# Tuning a minibinder against Streptomyces spore-associated protein A

The target is spore-associated protein A from Streptomyces. The site is a stretch of β-strands and neighboring loops, mixing aromatic and aliphatic side chains with polar and charged ones.

Target sequence: MLKKSLAVAAATGMLALGSTTALAASKSTQLSNGVLTISADDGCTVSGNCGLYYSATTYKKTGGSTVSVQLAMTTGNALYTDSLKSISAGQTLSKSWGGLRKSDTADCTIAGYMKASTGNYYTPNLNVC

The binder has 81 residues and meets this surface with two helices.

Starting sequence: SSEMLEAMAEVLKQQIYTVKRIIAVLKRMYARILASSGGGSAKDQEKLREIQEDIRDLQQQLKDFQEALAEVEEEMAELAQ

Folding the sequences together gives this model.
């Protein structure tokens, strides 16, 4: 067993494969102390504007000590960031990014990102088109 | 197992892709601040330093992911022999 591969997996937390669902899609990364999720709803259903999507980055902390985090989302063309917030086990933080244009994504996908005092964590890519 | 290694490789590839996208965005943000104000104010200088530190941090993490992927791919090749 290669020690380097195990060390990287441990440093990034528990690795998980996300699944794509039709409407109200989401992708998640399982971490050792919580779950990081990127989600999006089609603008056709939310506002009647089919050129938009409505997304959020969510972190549910299930264990570990209190940490400071910044939730974020990238479209590949921009990076949207929340303010620094404290979170303890049992709490959930969520930041809505509002309605954004599907055409402003670099490849029709978005990804969630969390900058924490313990490291940087990423969701899988979520298709918004 | 071979299935475990393939799953690890796929996750690492997705993380590499996302990290590269974030680095690219941060570099463009850095360039925009320089172009708009020359980085003259103390607030602009602090923001530029923050962006640079984030880029260095992400570049190191990217290197770590790439090395981990290479190890996983090497192990997969060994199992195929």
């Amino acid at each position: 067993m290669l020690k380097k591969s195990l060390a990287v997996a441990a440093a990034t937390g528990m690795l998980a494969l996300g699944s794509t669902t039709a409407l109200a899609a989401s992708k998640s990364t399982q971490l050792s102390n919580g779950v990081l999720t990127i989600s999006a709803d089609d603008g056709c259903t939310v506002s009647g504007n089919c050129g938009l999507y409505y997304s959020a980055t969510t972190y549910k902390k299930t264990g570990g000590s209190t940490v400071s985090v910044q939730l974020a989302m990238t479209t590949g063309n921009a990076l949207y960031t929340d303010s620094l917030k404290s979170i303890s086990a049992g709490q959930t933080l969520s930041k809505s990014w509002g309605g954004l244009r599907k055409s402003d994504t670099a490849d029709c996908t978005i990804a969630g990102y969390m900058k924490a005092s313990t490291g940087n964590y990423y969701t899988p890519n979520l298709n918004v088109c | 197992s071979s299935e475990m290694l393939e799953a690890m490789a796929e996750v690492l590839k997705q993380q590499i892709y996302t990290v590269k996208r974030i680095i690219a965005v941060l570099k463009r943000m850095y360039a925009r601040i320089l172009a708009s104000s020359g980085g003259g104010s103390a607030k602009d200088q602090e923001k530029l330093r923050e962006i640079q530190e984030d880029i260095r941090d992400l570049q190191q993490q990217l290197k770590d992911f790439q090395e981990a992927l290479a190890e996983v791919e090497e192990e997969m090749a060994e199992l195929a022999q």

Every structure and outcome here comes from prediction, and none from a binding experiment. Each variant makes one replacement in the reference, which is the best design so far and, at first, the starting sequence.

## Tyr17→Phe

On the binder's first helix, Tyr17 hydrogen-bonds to target Asp107 and rests against Asn125. Replacing it with phenylalanine leaves predicted binding about the same, so tyrosine stays. The ring still meets Asn125 while the hydrogen bond disappears, suggesting that the hydroxyl contributes little.

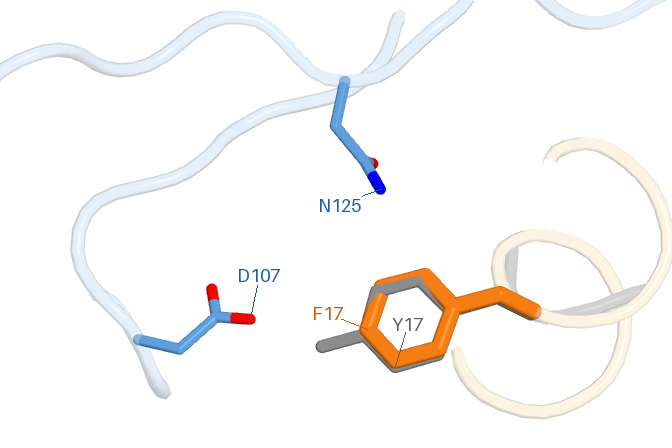
Tyr17→Phe, with the old side chain in gray, the new one in orange, and target Asp107 and Asn125 in blue. Each close-up shows one of several predicted models, with close polar atoms joined by dashes; the text goes by what most predictions agree on, which may be fewer bonds.

## Val25→Thr

Further along that helix, Val25 nestles against target Asn77, Ala78 and Leu79. The threonine variant is a far poorer predicted binder and is set aside. It yields no reliable pose, so its contacts are unknown. Threonine resembles valine in shape but trades a methyl for a hydroxyl, which may be costly to bury here.

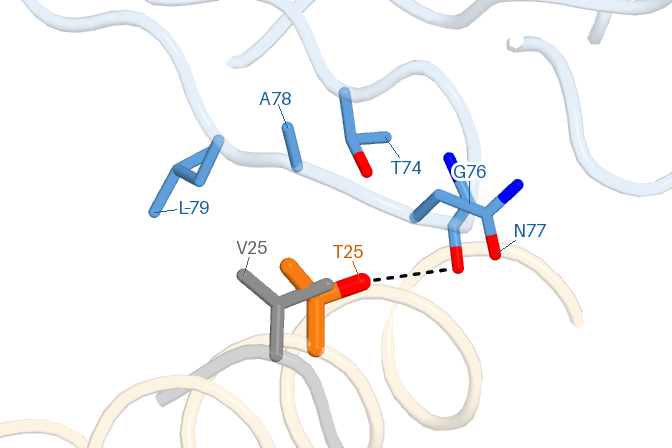
Val25→Thr beside target Asn77, Ala78 and Leu79.

## Asp54→Tyr

Asp54, on the binder's second helix, forms a salt bridge with target Lys115. Tyrosine underperforms in silico, and aspartate is kept. The new ring lies against target Tyr113 and Lys115 and hydrogen-bonds to Tyr113, but this apparently cannot repay the lost charge pairing.

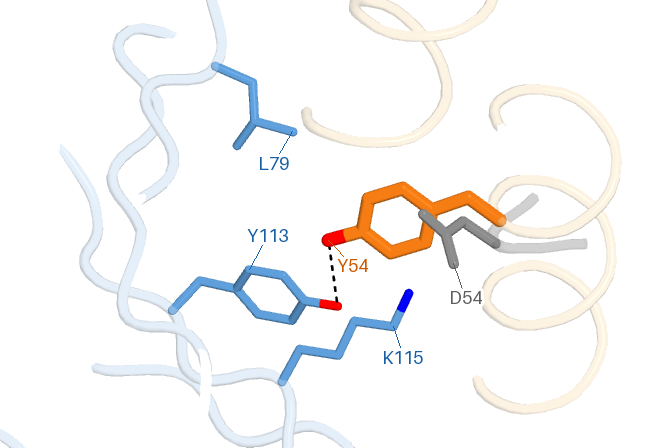
Asp54→Tyr with target Leu79, Tyr113 and Lys115.

## Gln15→Phe

Gln15 of the first helix only grazes target Thr12. Phenylalanine is predicted to strengthen binding, and this variant becomes the reference. The ring settles against target Tyr122 and Thr123, plausibly covering surface that glutamine leaves unused. Among other shifts, binder Gln14 gains contacts with target Pro124 and Asn125, while binder Leu26 loses target Leu79.

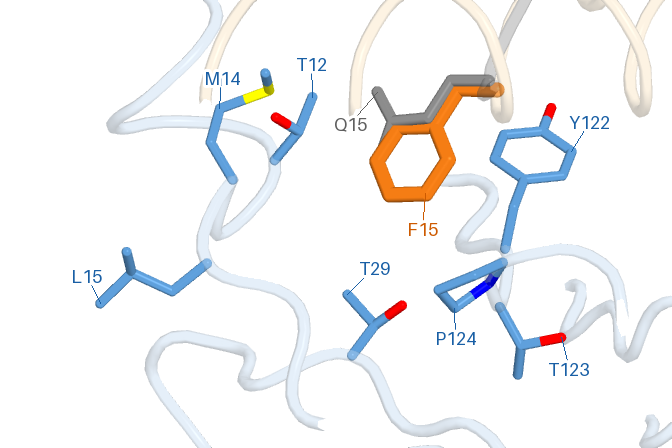
Gln15→Phe among target residues including Thr12, Tyr122 and Thr123.

## Val25→Tyr

Binder Val25 touches target Asn77, Ala78 and Leu79, where a loop runs into a strand. Tyrosine is computed to be roughly neutral, so valine remains. The ring keeps Ala78 and Leu79, though some contacts elsewhere lapse, including the hydrogen bond from binder Arg28 to target Gly76. There seems to be room for bulk, without any reward for it.

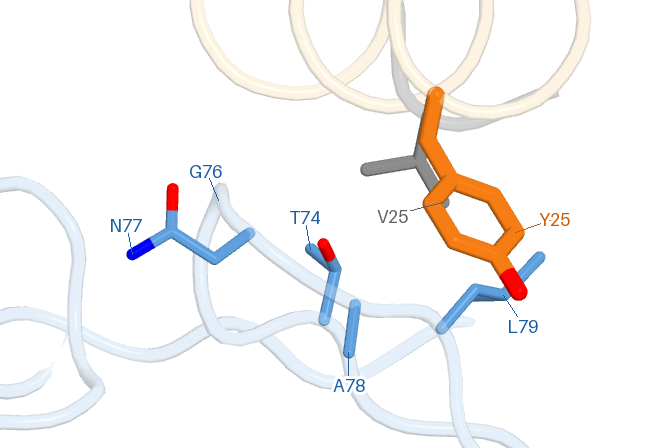
Val25→Tyr near target Gly76, Asn77, Ala78 and Leu79.

## Phe15→Val

The binder's Phe15 leans on target Tyr122 and Thr123. Valine is predicted to weaken binding and is not adopted. It touches target Met14 and Tyr122 but misses Thr123. A short side chain that branches right beside the backbone may suit this helical position poorly.

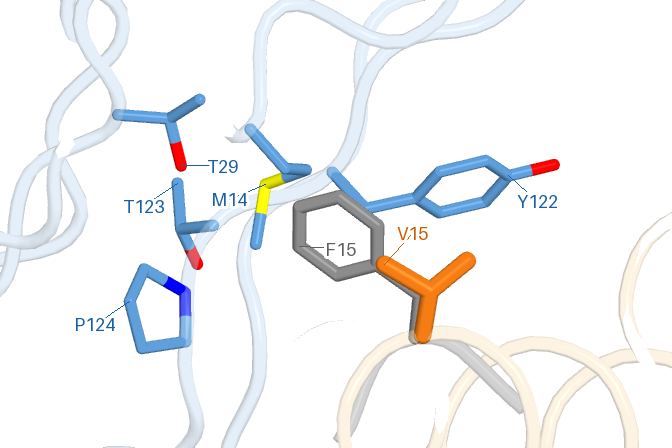
Phe15→Val with target Met14, Tyr122 and Thr123.

## Gln61→Asp

On the second helix, Gln61 hydrogen-bonds to the backbone of target Asn120 and to Tyr122, which it also rests against. Aspartate outperforms it in silico and joins Phe15 in the reference. Asp61 hydrogen-bonds to the side chains of Asn120 and Tyr122. A short carboxylate is a good acceptor with little flexibility to lose, which may explain the gain.

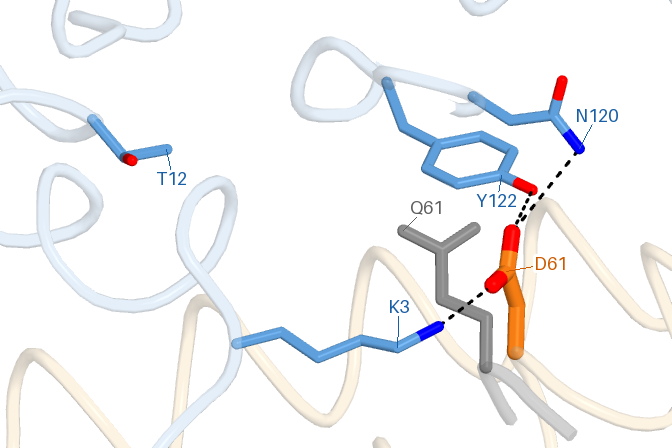
Gln61→Asp alongside target Asn120 and Tyr122.

## Val11→Met

Val11, early in the first helix, contacts Ala9 in the target's N-terminal stretch. Methionine makes no appreciable difference to predicted binding, and the reference stands. It finds no lasting partner on the target, which suggests that the Ala9 contact is dispensable.

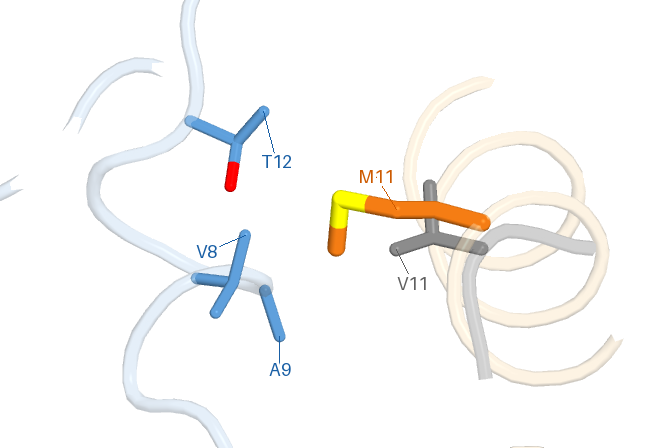
Val11→Met with target Val8, Ala9 and Thr12.

## Glu71→Arg

Glu71 of the second helix just brushes target Leu2. Reversing its charge with arginine has little computed effect, so glutamate stays. Arginine makes no persistent target contact, and the position is probably too peripheral for its charge to matter.

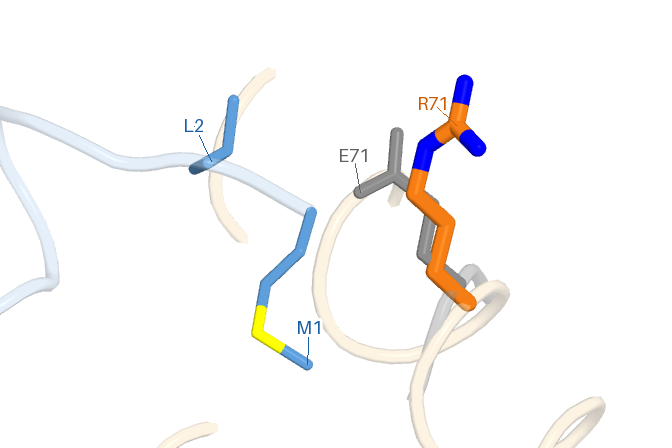
Glu71→Arg with target Met1 and Leu2.

## Val11→Ile

Isoleucine adds a carbon to binder Val11, which sits against target Ala9. The variant performs about like the reference in silico and is not carried forward. Its side chain meets target Met14 instead. Changing partners without consequence again points to a loosely engaged position.

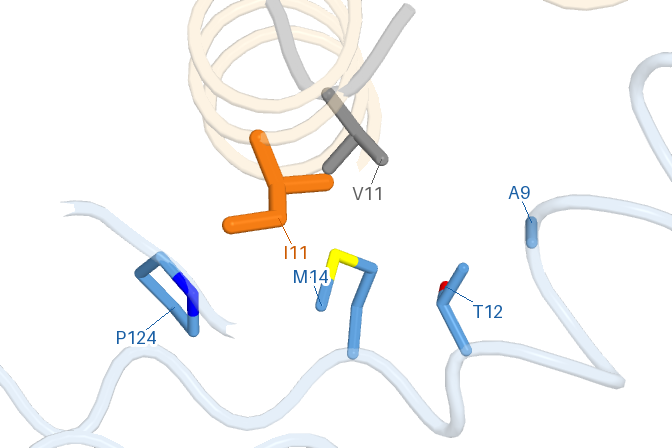
Val11→Ile near target Ala9, Thr12 and Met14.

## Ile22→Trp

From the first helix, Ile22 reaches in among target Thr74, Leu79, Tyr113 and Tyr122. Tryptophan is computed to be strongly unfavorable, and isoleucine is retained. The indole hydrogen-bonds to Tyr113 and keeps the other partners except Thr74, but binder Arg28 and Leu58 lose contacts with target Asn77 and Tyr113, respectively. The large ring probably overfills a snug space and disturbs its neighbors.

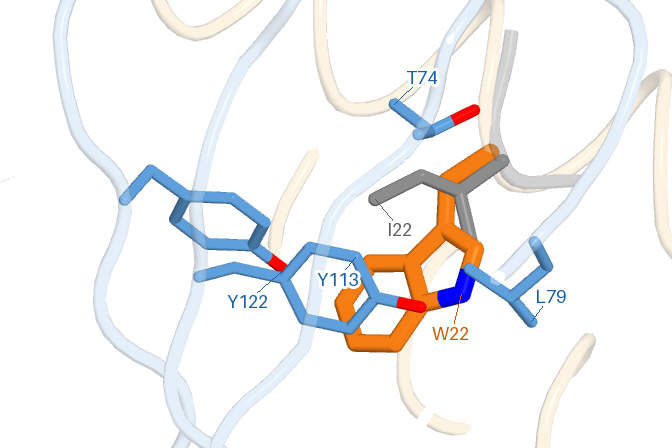
Ile22→Trp amid target Thr74, Leu79, Tyr113 and Tyr122.

## Asp64→Ile

Asp64 on the second helix lies against target Lys3 and forms a salt bridge with it. With isoleucine, predicted binding is essentially unchanged, so aspartate remains. The bridge is gone, and the new side chain only skims target Val8. This charge pair seems to matter less than the one at binder position 54.

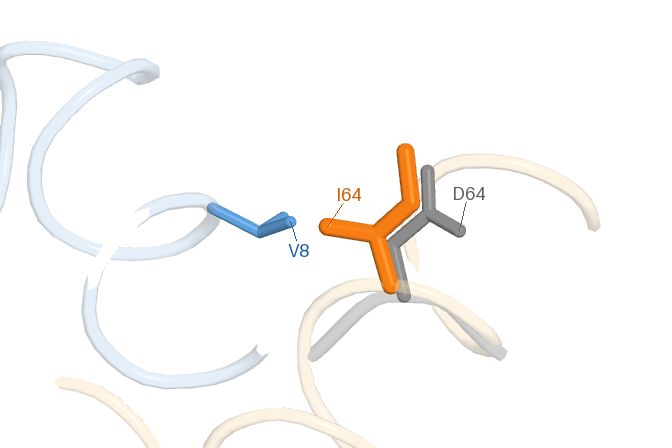
Asp64→Ile near target Val8, with the old binder overlaid on the new pose.

## Leu58→Phe

Leu58, also on the second helix, touches target Tyr113 and Tyr122. Phenylalanine gives a better predicted binder, which becomes the reference. The ring keeps both tyrosines and extends to target Lys115 and Asn120. Its broad face likely covers these strands more fully, outweighing losses elsewhere, such as hydrogen bonds from binder Arg21 and Arg28.

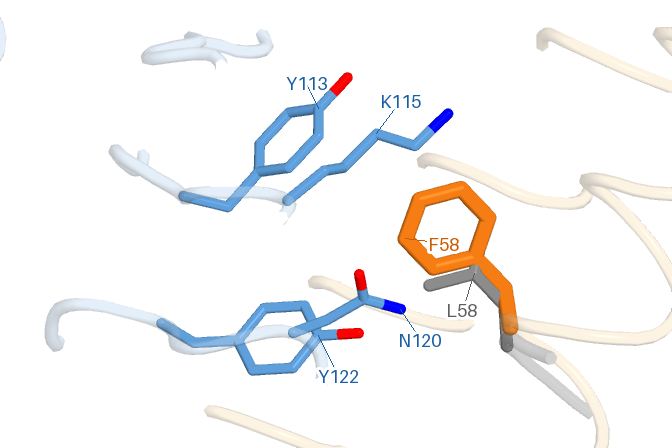
Leu58→Phe with target Tyr113, Lys115, Asn120 and Tyr122.

## Val25→Ile

Binder Val25 still rests on target Asn77, Ala78 and Leu79. Isoleucine comes out about even in silico, leaving valine in place. It keeps those contacts and adds target Gly76, so valine apparently supplies enough nonpolar surface already.

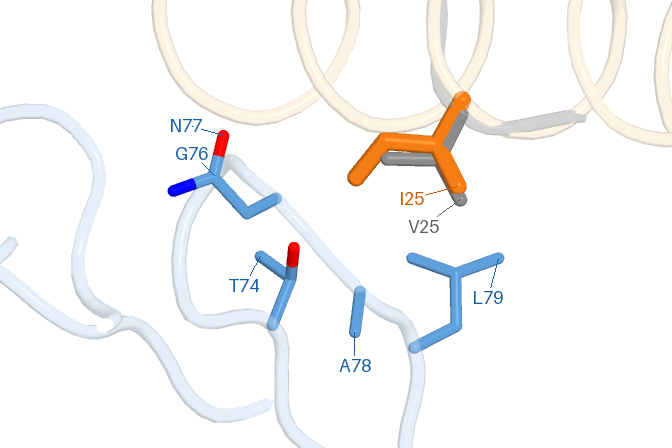
Val25→Ile beside target Gly76 through Leu79, with the old binder superimposed on the new pose.

## Phe58→Asn

The ring of binder Phe58 spans target Tyr113, Lys115, Asn120 and Tyr122. Asparagine is computed to be unfavorable, and phenylalanine stays. The amide hydrogen-bonds to both tyrosines, but the ring's packing is lost, as is the bond from binder Asp61 to target Asn120. Polar groups must give up water to pair, so the new bonds probably return less than burying a ring does.

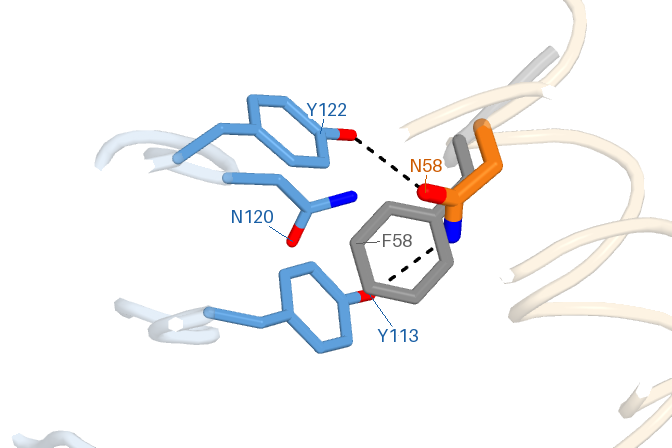
Phe58→Asn with target Tyr113, Asn120 and Tyr122, the old binder aligned to the new pose.

## Phe15→Asn

Back on the first helix, Phe15 contacts target Tyr122 and Thr123. Asparagine yields a comparable predicted binder, and the reference is unchanged. It holds on to Tyr122 alone, and binder Thr18 loses its hydrogen bond to target Asn125. The contacts do not explain why asparagine is tolerated when valine is not.

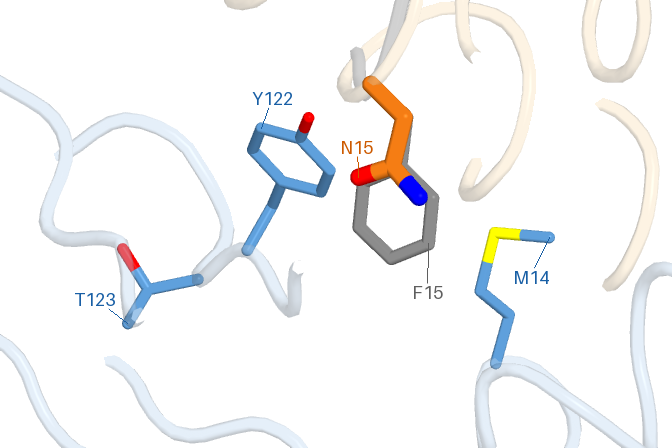
Phe15→Asn near target Met14, Tyr122 and Thr123, with the old binder overlaid on the new pose.

## Phe15→Trp

Tryptophan puts a larger ring where binder Phe15 meets target Tyr122 and Thr123. Predicted binding hardly moves, so phenylalanine is kept. The indole touches target Ala9, Thr29 and Tyr122 and hydrogen-bonds to the Tyr122 backbone. The position seems open enough to accept the extra size without benefiting from it.

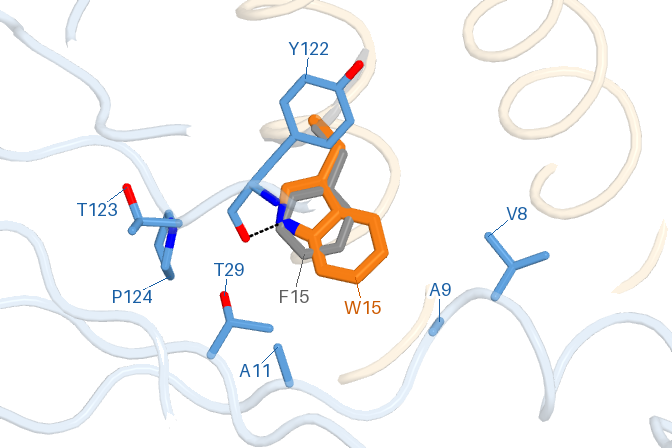
Phe15→Trp with target Ala9, Thr29 and Tyr122, the old binder superimposed on the new pose.

## Gln15→Phe + Leu58→Phe + Gln61→Asp

The best design of the series carries these three replacements. It is a far better predicted binder than the starting design, and its interface is modelled with confidence.

Final sequence: SSEMLEAMAEVLKQFIYTVKRIIAVLKRMYARILASSGGGSAKDQEKLREIQEDIRDFQQDLKDFQEALAEVEEEMAELAQ

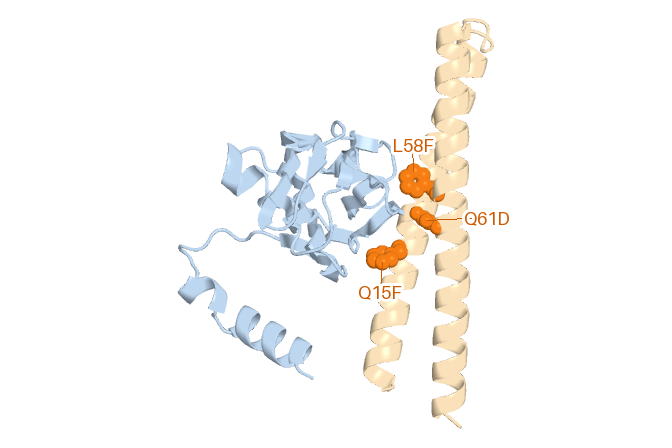
The final complex, with the target in pale blue, the binder in pale orange, and the side chains that differ from the start as orange spheres.

## What this target wants from a binder

The predictions favor well-fitted nonpolar side chains over target Leu79, Tyr113 and Tyr122. At binder position 58, phenylalanine does better than leucine or asparagine. Position 22 suits isoleucine, while position 25 appears to need nonpolar surface, supplied about equally by valine, isoleucine or tyrosine. At position 15, phenylalanine is preferred to glutamine and valine, yet asparagine and tryptophan match it. The accepted residues all carry a flat group one carbon out from the backbone, so shape may matter more there than hydrophobicity.

Around this core, the models favor aspartate at binder position 54, facing target Lys115, and at 61, facing target Asn120 and Tyr122. Binder Arg21 pairs with target Asp107 in both the starting and final models, though no variant tests its importance. The replacements tried at binder positions 11, 17, 64 and 71 make little predicted difference.

The predictions argue most strongly against tryptophan at 22 and threonine at 25. They also discourage trading the salt bridge at 54 or the ring at 58 for new hydrogen bonds.